The target is a bacterial phosphatase.

Target sequence: MNEIAEQKYFQLDYRPLFREKIVDILDYAKEQGIKLAVASSSREEHILEVLRACGIRDYFDVIVSGENFSESKPNPAIYQAALRSLNVAANQAVAIEDSSYGILAAKSANLTVIAYEETRMLVDQSLADYKGKDMGEILALIKNLNRT

Starting antibody Fv, with VH and VL each numbered sequentially: VH: QVQLVQSGGEVKKPGASVKVSCKASGYNILISPISWVRQAPGQGLEWMGWINAYLGETNYEQKFQGRVTMTTDTSTGTAYMELRSLTSDDTAVYYCARGVSFNPDYAEFTFLLVWGQGTTVTVSS VL: DIQLTQSPDSLAVSLGERATINCKSSQSLFDSDFNLNSLAWYQQKPGQPPKLLIYWASIRASGVPDRFSGSGSGTDFTLTISSLQAEDVAVYYCQQFNSEPLTFGGGTKVDIK

Co-folded model of the target and the binder:
Amino acid sequence: MNEIAEQKYFQLDYRPLFREKIVDILDYAKEQGIKLAVASSSREEHILEVLRACGIRDYFDVIVSGENFSESKPNPAIYQAALRSLNVAANQAVAIEDSSYGILAAKSANLTVIAYEETRMLVDQSLADYKGKDMGEILALIKNLNRT
Amino acid sequence: QVQLVQSGGEVKKPGASVKVSCKASGYNILISPISWVRQAPGQGLEWMGWINAYLGETNYEQKFQGRVTMTTDTSTGTAYMELRSLTSDDTAVYYCARGVSFNPDYAEFTFLLVWGQGTTVTVSS
Amino acid sequence: DIQLTQSPDSLAVSLGERATINCKSSQSLFDSDFNLNSLAWYQQKPGQPPKLLIYWASIRASGVPDRFSGSGSGTDFTLTISSLQAEDVAVYYCQQFNSEPLTFGGGTKVDIK
């Protein structure tokens, strides 16, 4: 059974996101018994504030704040901490990322990476394993990975 | 689906010039630099230089300085490498390859993630 | 310029056995900004362009089988193929991207014994 760690939700809080579409991913994960984590460079208090404002805090098993680490992304430490707290192996987990440094950090932690496509800025996402243009495509990718 | 498709092979005489094209599809060439690498028959890989279309910067390996010009046409997503004053020592397969950019504010040199199929240039009298 | 020395020049390994390729750099390849080593490994089959296998010394590129791994730091690096397959017959190159000019190792030809 594949386990998926969602470690990049915090970057989605810069937009009034369609809560229903991300909730579809979160609901699928809960249905399948997939553990969920948020890994963000922000303070834990801010991460929690955003998750609660979006009404999705209770979906996540683990929250990892990067403020407790001496080095930020691309250092893999934040993802490694998330994997330890979730008690899952890296080869059974997936990260969702949108930045080049974040993708490198997740790849350095031996994670499969789905990039959330960025088209408004020149962001190099080419190191990701997969790319999804929206949450529906990301869900489809997660489902395909979970079937194996 | 990121691809670099190069122009076809060419036969040139000593003293001539060659211009190889490299069309990017599936990504914007402004995102990361394009390097040019050549490989003489039976030999290893030799880096020639790179071009960063976003910053408008080039950097050529010293051996080629003065003989090579690298350019881009951002409207077509195409990179070009022109090598002048050809000799038989320039007979090689010429590759374009894209790097990865971690900081868009710098011209950077990295590993080469995606490679074109290669363009054979033969220089013979 | 940073020189990269690969060893051996050629290697014959029985199908399913381990292949080990070494790359030694004339200078440290450690990048203090990334806290990683600026070394990549490429596979090249006859008539094909090189294909990236490993970047930052140890990170597998997307789609590269698990049997390929990179290790090492500073000046000494290793590419390991844990169980050689028929499709792994190729020439392998290391490349540094620590400083310009970018330089490649001389290559290691891997064959099935």
């Amino acid at each position: 059974m594949n386990e998926i760690a969602e470690q990049k939700y915090f970057q989605l809080d810069y937009r009034p996101l369609f809560r229903e579409k991300i909730v579809d991913i979160l609901d699928y994960a809960k249905e399948q018994g997939i553990k969920l984590a948020v890994a963000s460079s922000s303070r834990e208090e801010h991460i929690l504030e955003v998750l609660r404002a979006c009404g999705i805090r209770d979906y996540f098993d683990v929250i990892v704040s990067g403020e407790n680490f001496s080095e930020s992304k691309p250092n893999p430490a934040i993802y490694q901490a998330a994997l330890r707290s979730l008690n899952v192996a890296a080869n059974q987990a997936v990260a969702i990322e949108d930045s080049s440094y974040g993708i490198l950090a997740a790849k350095s932690a031996n994670l499969t990476v789905i990039a959330y496509e960025e088209t408004r800025m020149l962001v190099d996402q080419s190191l990701a394993d997969y790319k999804g243009k929206d949450m529906g495509e990301i869900l489809a990718l997660i489902k395909n990975l979970n079937r194996t | 689906q990121v691809q670099l498709v190069q122009s076809g092979g060419e036969v040139k005489k000593p003293g001539a010039s060659v211009k190889v094209s490299c069309k990017a599809s599936g990504y914007n060439i402004l995102i990361s630099p394009i390097s040019w690498v050549r490989q003489a028959p039976g030999q290893g890989l030799e880096w020639m230089g790179w071009i960063n279309a976003y910053l408008g910067e080039t950097n050529y390996e010293q051996k080629f300085q003065g003989r090579v010009t690298m350019t881009t046409d951002t409207s077509t997503g195409t990179a070009y490498m022109e090598l002048r004053s050809l000799t038989s020592d320039d007979t090689a397969v010429y590759y374009c390859a894209r790097g990865v950019s971690f900081n868009p504010d710098y011209a950077e040199f990295t590993f080469l993630l995606v490679w074109g199929q290669g363009t054979t240039v033969t220089v013979s009298s | 310029d940073i020189q990269l020395t690969q060893s051996p020049d050629s290697l014959a390994v029985s199908l399913g056995e381990r292949a080990t390729i070494n790359c030694k750099s004339s200078q440290s390849l450690f990048d203090s900004d990334f806290n990683l080593n600026s070394l990549a490994w490429y596979q090249q089959k006859p008539g094909q362009p090189p294909k990236l296998l490993i970047y930052w010394a140890s990170i597998r590129a997307s789609g590269v089988p698990d049997r390929f791994s990179g290790s090492g730091s500073g000046t000494d690096f290793t590419l390991t193929i844990s169980s050689l397959q028929a499709e792994d017959v190729a020439v392998y190159y290391c490349q540094q991207f620590n400083s310009e000019p970018l330089t490649f190792g001389g290559g290691t030809k891997v064959d099935i014994k």

All structures and effects on binding described here come from computational prediction, and none from a laboratory measurement.

The first variant, VH L113I, is predicted to be a wash against the starting design, which serves as the reference until a variant improves on it. VH Leu113, in CDR-H3, rests against target Ser126 and Leu127. Isoleucine is just as large and also hydrophobic, but it branches closer to the backbone and only grazes those residues. The looser fit has no evident cost, and leucine stays.

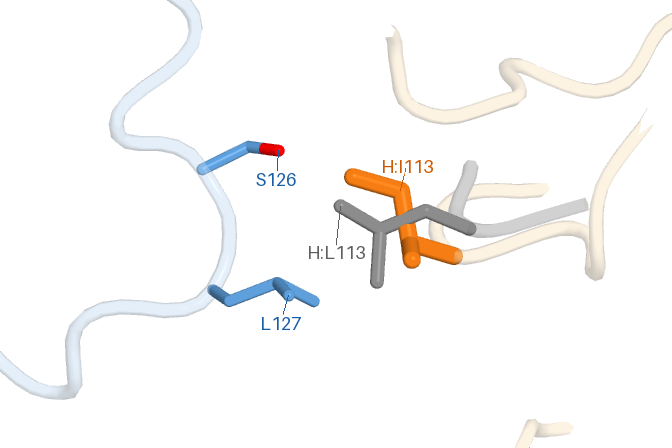
VH L113I is shown with the old side chain in gray, the new one in orange, and target Ser126 and Leu127 in blue. The close-ups each come from a single predicted structure, whose polar contacts are dashed; the text goes by what most predictions agree on, which may be fewer bonds.

The binder carrying VL F34T is predicted to underperform the reference. In CDR-L1, the ring of Phe34 lies against target Pro74, Tyr101 and Leu104. The smaller, more polar threonine keeps only the contact with Pro74, which suggests that a large side chain is needed to span this nonpolar patch. Phenylalanine is retained.

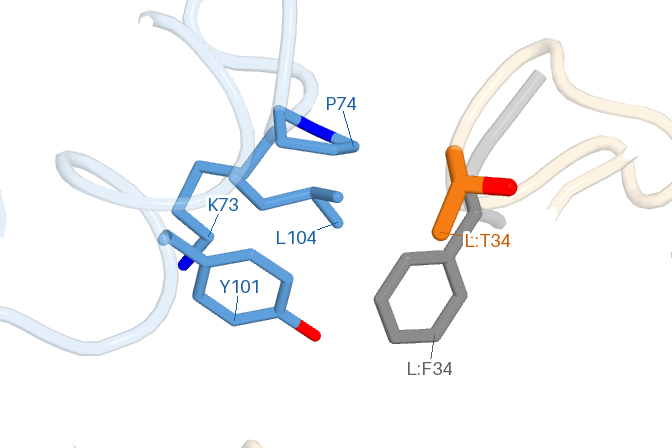
VL F34T is shown with target Lys73, Pro74, Tyr101 and Leu104.

If VH I31K is tested, it is expected to come out far behind the reference. Ile31, in CDR-H1, fits against target Leu122 and Asp124, whereas the lysine variant cannot be placed on the target with confidence. A positive charge near an aspartate may look attractive, but the result hints that compact, nonpolar packing matters more here. The change is dropped.

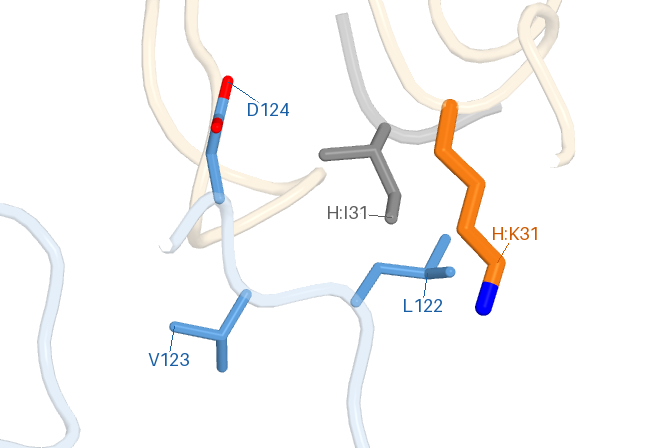
VH I31K is laid onto the earlier design's pose, beside target Leu122, Val123 and Asp124.

Given VH L113Y, the binder is predicted to bind the target less well. Tyrosine still lies against target Ser126 and adds a hydrogen bond to its backbone, while VH Val100 gains a contact with target Asp124. However, the leucine's contact with target Leu127 disappears. The long aromatic side chain may fit this spot poorly enough to outweigh the new interactions, and the reference keeps leucine.

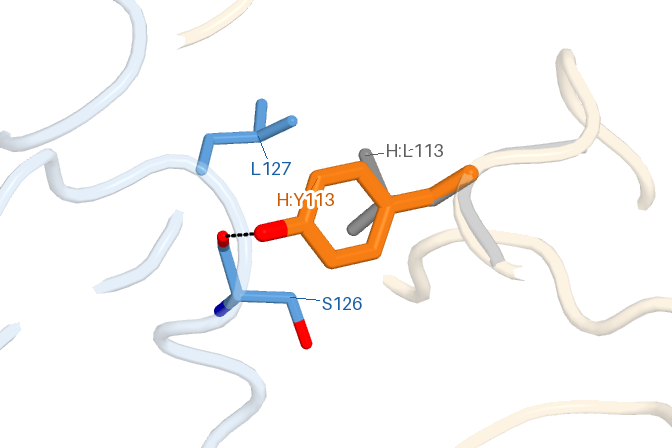
VH L113Y is shown with target Ser126 and Leu127.

For VH F111W, the prediction is a large impairment. Phe111 of CDR-H3 presses on target Leu127, which is also contacted by VH Val100, Phe102 and Leu113 and by VL Tyr55. With tryptophan, no reliable arrangement of the complex emerges. Both side chains are aromatic, so a plausible explanation is that the larger ring system lacks room in this cluster. Phenylalanine stays.

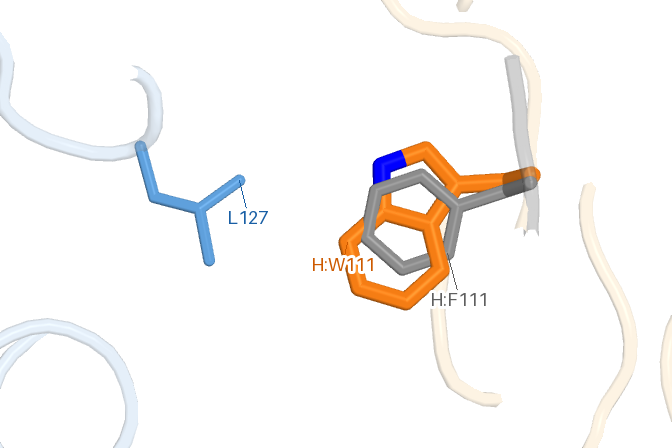
VH F111W is shown beside target Leu127.

The variant with VH F102E falls far short of the reference in predicted binding. Phe102, also in CDR-H3, nestles among target Ser100, Tyr101, Leu104 and Leu127. Glutamate leaves the binder's position uncertain, probably because it removes a broad hydrophobic surface and brings a charge that is costly to take out of water. The change is not kept.

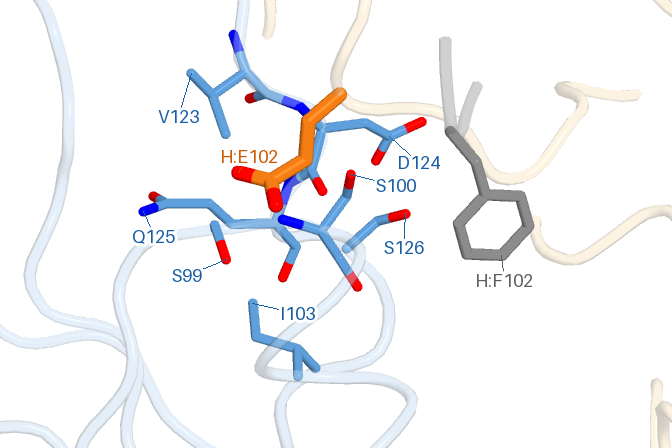
VH F102E is laid onto the earlier design's pose, among target residues including Ser100, Ile103, Val123 and Asp124.

Put to the test, VH F102R is expected to finish far behind the reference. Again the ring that meets target Tyr101, Leu104 and Leu127 is gone, and again there is no dependable model of the complex. Since opposite charges fare alike, the likely problem is the exchange of a nonpolar ring for a charged group of either sign. VH Phe102 remains.

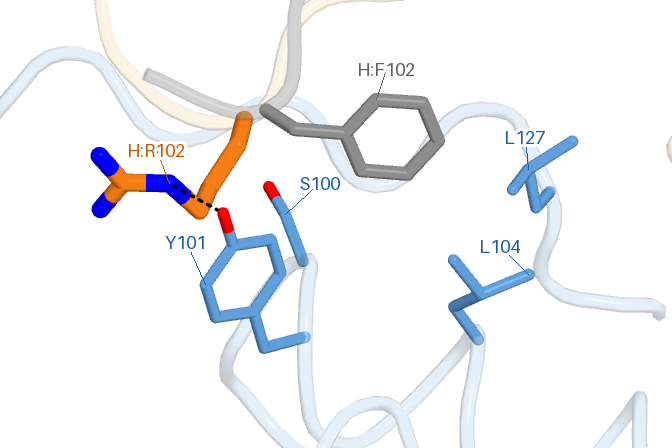
VH F102R is shown with target Ser100, Tyr101, Leu104 and Leu127.

With VH L30K, the binder is predicted to bind the target better. Leu30 of CDR-H1 only brushes target Leu122, while lysine settles against it, and VH Phe102 gains a backbone hydrogen bond to target Ser100. Lysine's long hydrocarbon stem can lie along a leucine while its charged tip stays in water, which may be what happens here. Notice how differently the same amino acid fares at VH positions 30 and 31. This variant becomes the reference.

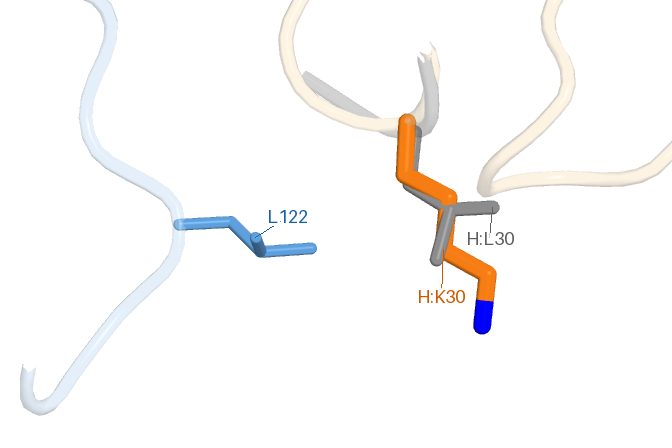
VH L30K is shown beside target Leu122.

Adding VH Y54R gives a predicted improvement over the new reference. Tyr54, in CDR-H2, leans on target Leu122. Arginine makes only slight contact there, but VH Asn28 of CDR-H1 now meets that leucine. This trade does not clearly explain the gain, though a positive charge might suit a region containing target Asp124, even without a direct salt bridge. The reference now carries VH L30K + Y54R.

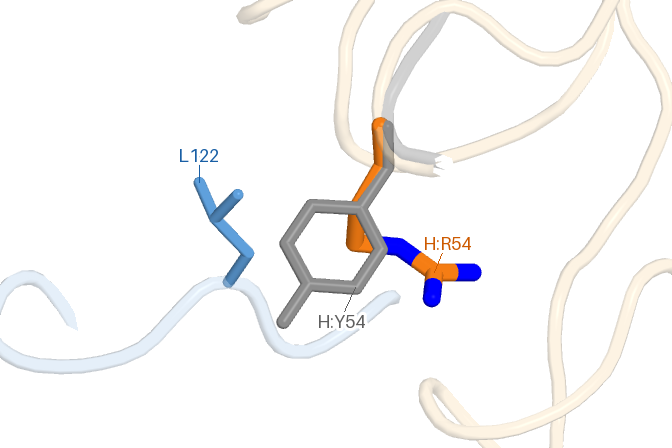
VH Y54R is shown beside target Leu122.

The binder carrying VH N103D matches the reference in predicted binding. Asn103 of CDR-H3 just skims target Tyr101, and aspartate, similar in shape but negatively charged, does the same. The position seems peripheral enough to tolerate the charge, despite being next to VH Phe102. Asparagine is kept.

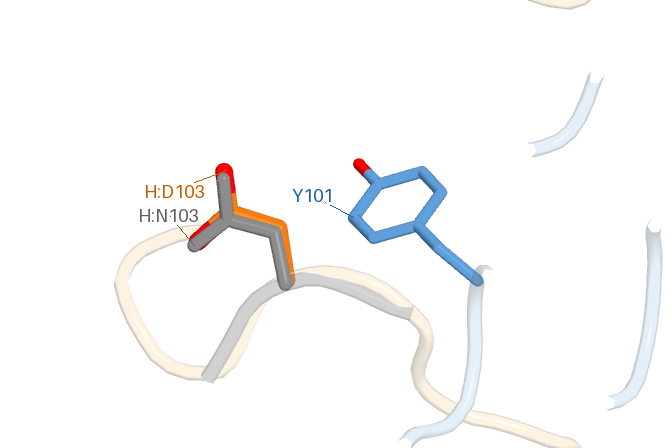
VH N103D is shown beside target Tyr101.

If VH S101E is tested, it is expected to come out behind the reference. Ser101 of CDR-H3 makes a backbone hydrogen bond to target Asp124. Glutamate preserves the bond and also lies against Asp124, bringing negative charges near each other. Meanwhile, VH Asn28 loses its contact with target Leu122, and VH Phe102 loses its hydrogen bond to target Ser100. Repulsion may be unsettling the nearby loops, and serine stays.

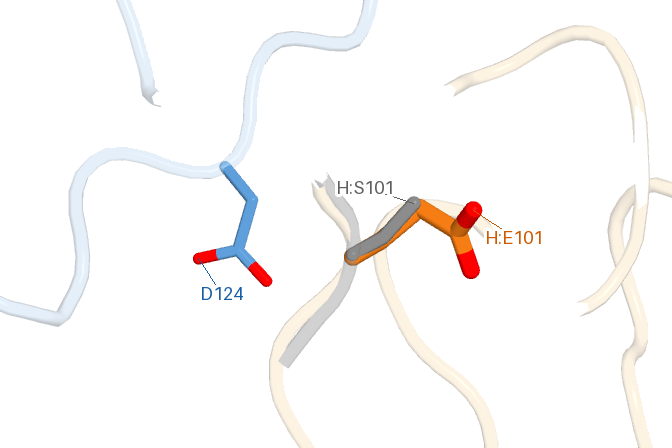
VH S101E is shown beside target Asp124.

Given VH L113I, this time on top of VH L30K + Y54R, the binder is predicted to bind about as well as the reference. Isoleucine rests on target Ser126 but gives up the leucine's contact with target Leu127. Losing that contact alone therefore seems an incomplete explanation for the earlier tyrosine result, and size or shape is the likelier cause. The reference is unchanged.

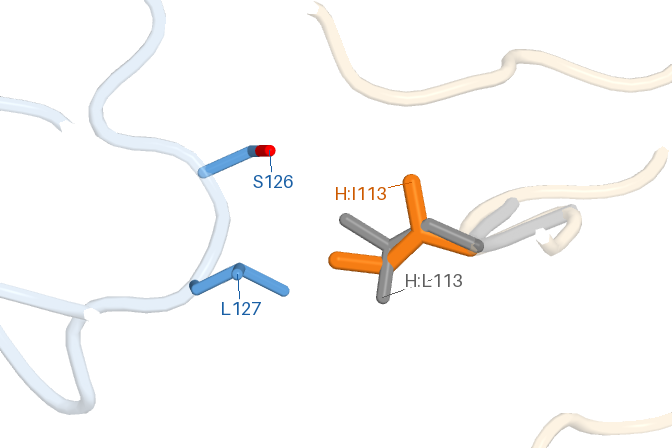
VH L113I is shown with target Ser126 and Leu127.

For VL D31S, the prediction is a wash. Neither aspartate nor serine at this CDR-L1 position holds a consistent contact with the target, so removing the charge presumably has little to act on. The change is not carried forward.

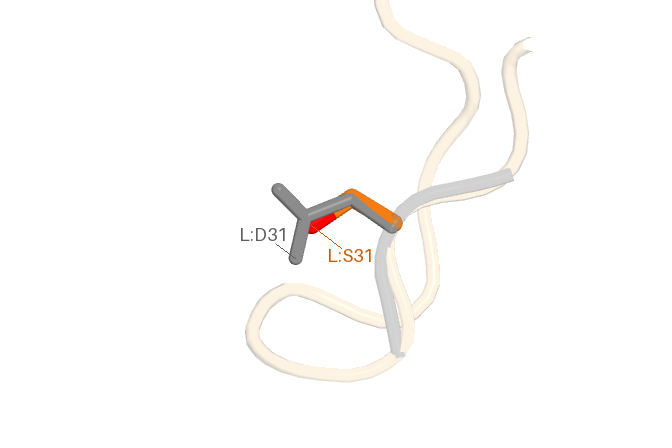
VL D31S is shown with no target residue close enough to be drawn.

The variant with VL W56E is predicted to underperform the reference by a wide margin. Trp56 of CDR-L2 covers target Leu104, and with glutamate the binder finds no trustworthy placement. As at VH position 102, a charged side chain appears to be a poor substitute for an aromatic face against leucine. Tryptophan is retained.

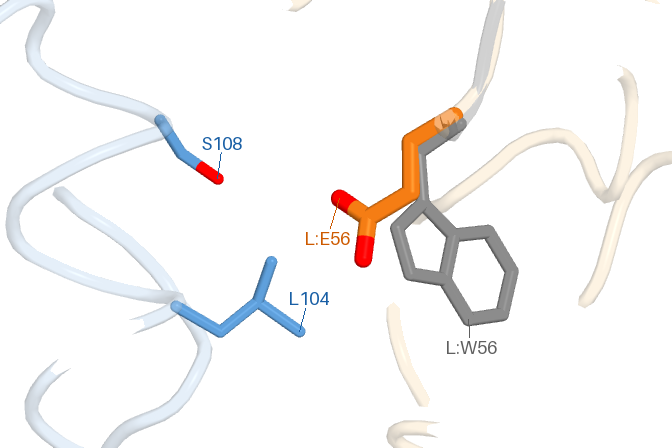
VL W56E is laid onto the earlier design's pose, beside target Leu104 and Ser108.

In a test, VL R60G is expected to come out about level with the reference. Arg60, in CDR-L2, has only a glancing contact with target Lys107, and so does glycine. That the whole side chain can go suggests it contributes little on balance. Arginine stays.

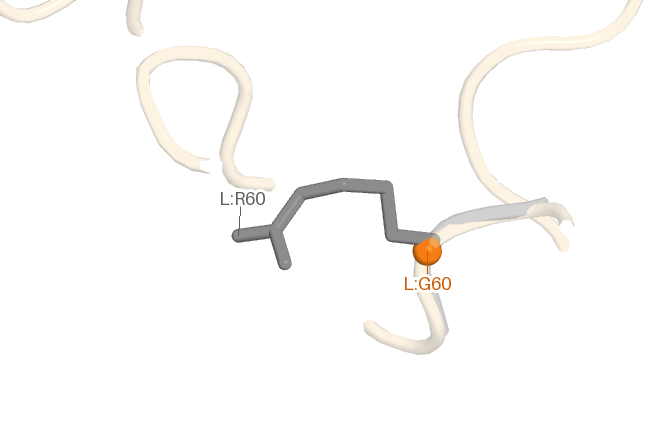
VL R60G is shown with no target residue near enough to appear.

With VL L36E, the binder is predicted to bind the target far worse. Leu36 of CDR-L1 lightly touches target Leu104 and Ser108, and glutamate keeps only the faint contact with Ser108. VL Phe34 also comes away from target Pro74, and VH Asn28 from target Leu122. A charge at the edge of the hydrophobic patch may shift how the whole binder sits, so light contact is no guarantee that a position is free to change. The change is dropped.

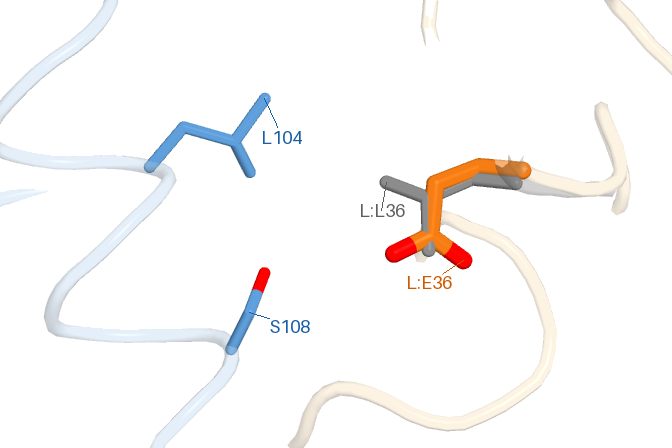
VL L36E is shown with target Leu104 and Ser108.

The best design overall carries VH L30K + Y54R, with VL unchanged. It is predicted to bind better than the starting design, and confidence in its modelled interface is moderate.

Final sequence: VH: QVQLVQSGGEVKKPGASVKVSCKASGYNIKISPISWVRQAPGQGLEWMGWINARLGETNYEQKFQGRVTMTTDTSTGTAYMELRSLTSDDTAVYYCARGVSFNPDYAEFTFLLVWGQGTTVTVSS VL: DIQLTQSPDSLAVSLGERATINCKSSQSLFDSDFNLNSLAWYQQKPGQPPKLLIYWASIRASGVPDRFSGSGSGTDFTLTISSLQAEDVAVYYCQQFNSEPLTFGGGTKVDIK

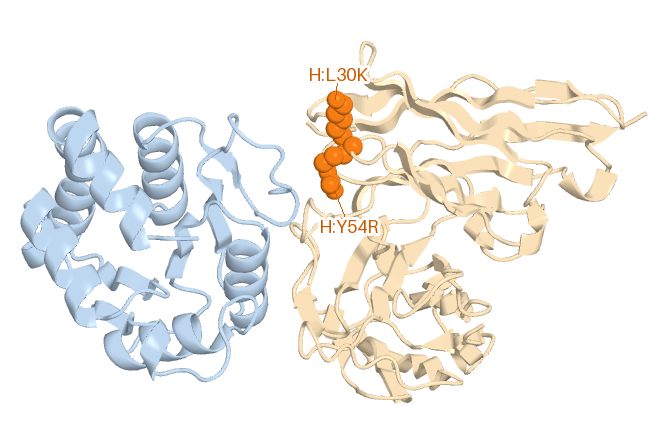
The whole final complex is shown with the target in pale blue, the binder in pale orange, and the side chains of VH L30K + Y54R as orange spheres.

For this target, the predictions favor a binder that covers target Tyr101, Leu104 and Leu127 with well-fitted hydrophobic side chains. That means phenylalanine at VH 102, VH 111 and VL 34, tryptophan at VL 56, leucine at VL 36, and either leucine or isoleucine at VH 113. Around target Leu122 and Asp124, they favor keeping the nonpolar VH Ile31 and the small, neutral VH Ser101, with long, positively charged side chains at VH 30 and 54.

Other modelled contacts persist from start to finish, although no variant probes them directly. VH Arg98 forms a salt bridge with target Asp124, VL Ser62 makes a hydrogen bond to target Asp129, VH Val100 and the framework residue VL Tyr55 lie against target Leu127, and VL Ile59 meets target Lys107 and Ser108.

The predictions disfavor either charge at VH 102, lysine at VH 31, and glutamate at VH 101, VL 36 or VL 56. They also argue against shrinking VL Phe34 to threonine, or enlarging VH Phe111 to tryptophan or VH Leu113 to tyrosine. The favored approach is to preserve the hydrophobic core and look for gains at its margin, near target Leu122.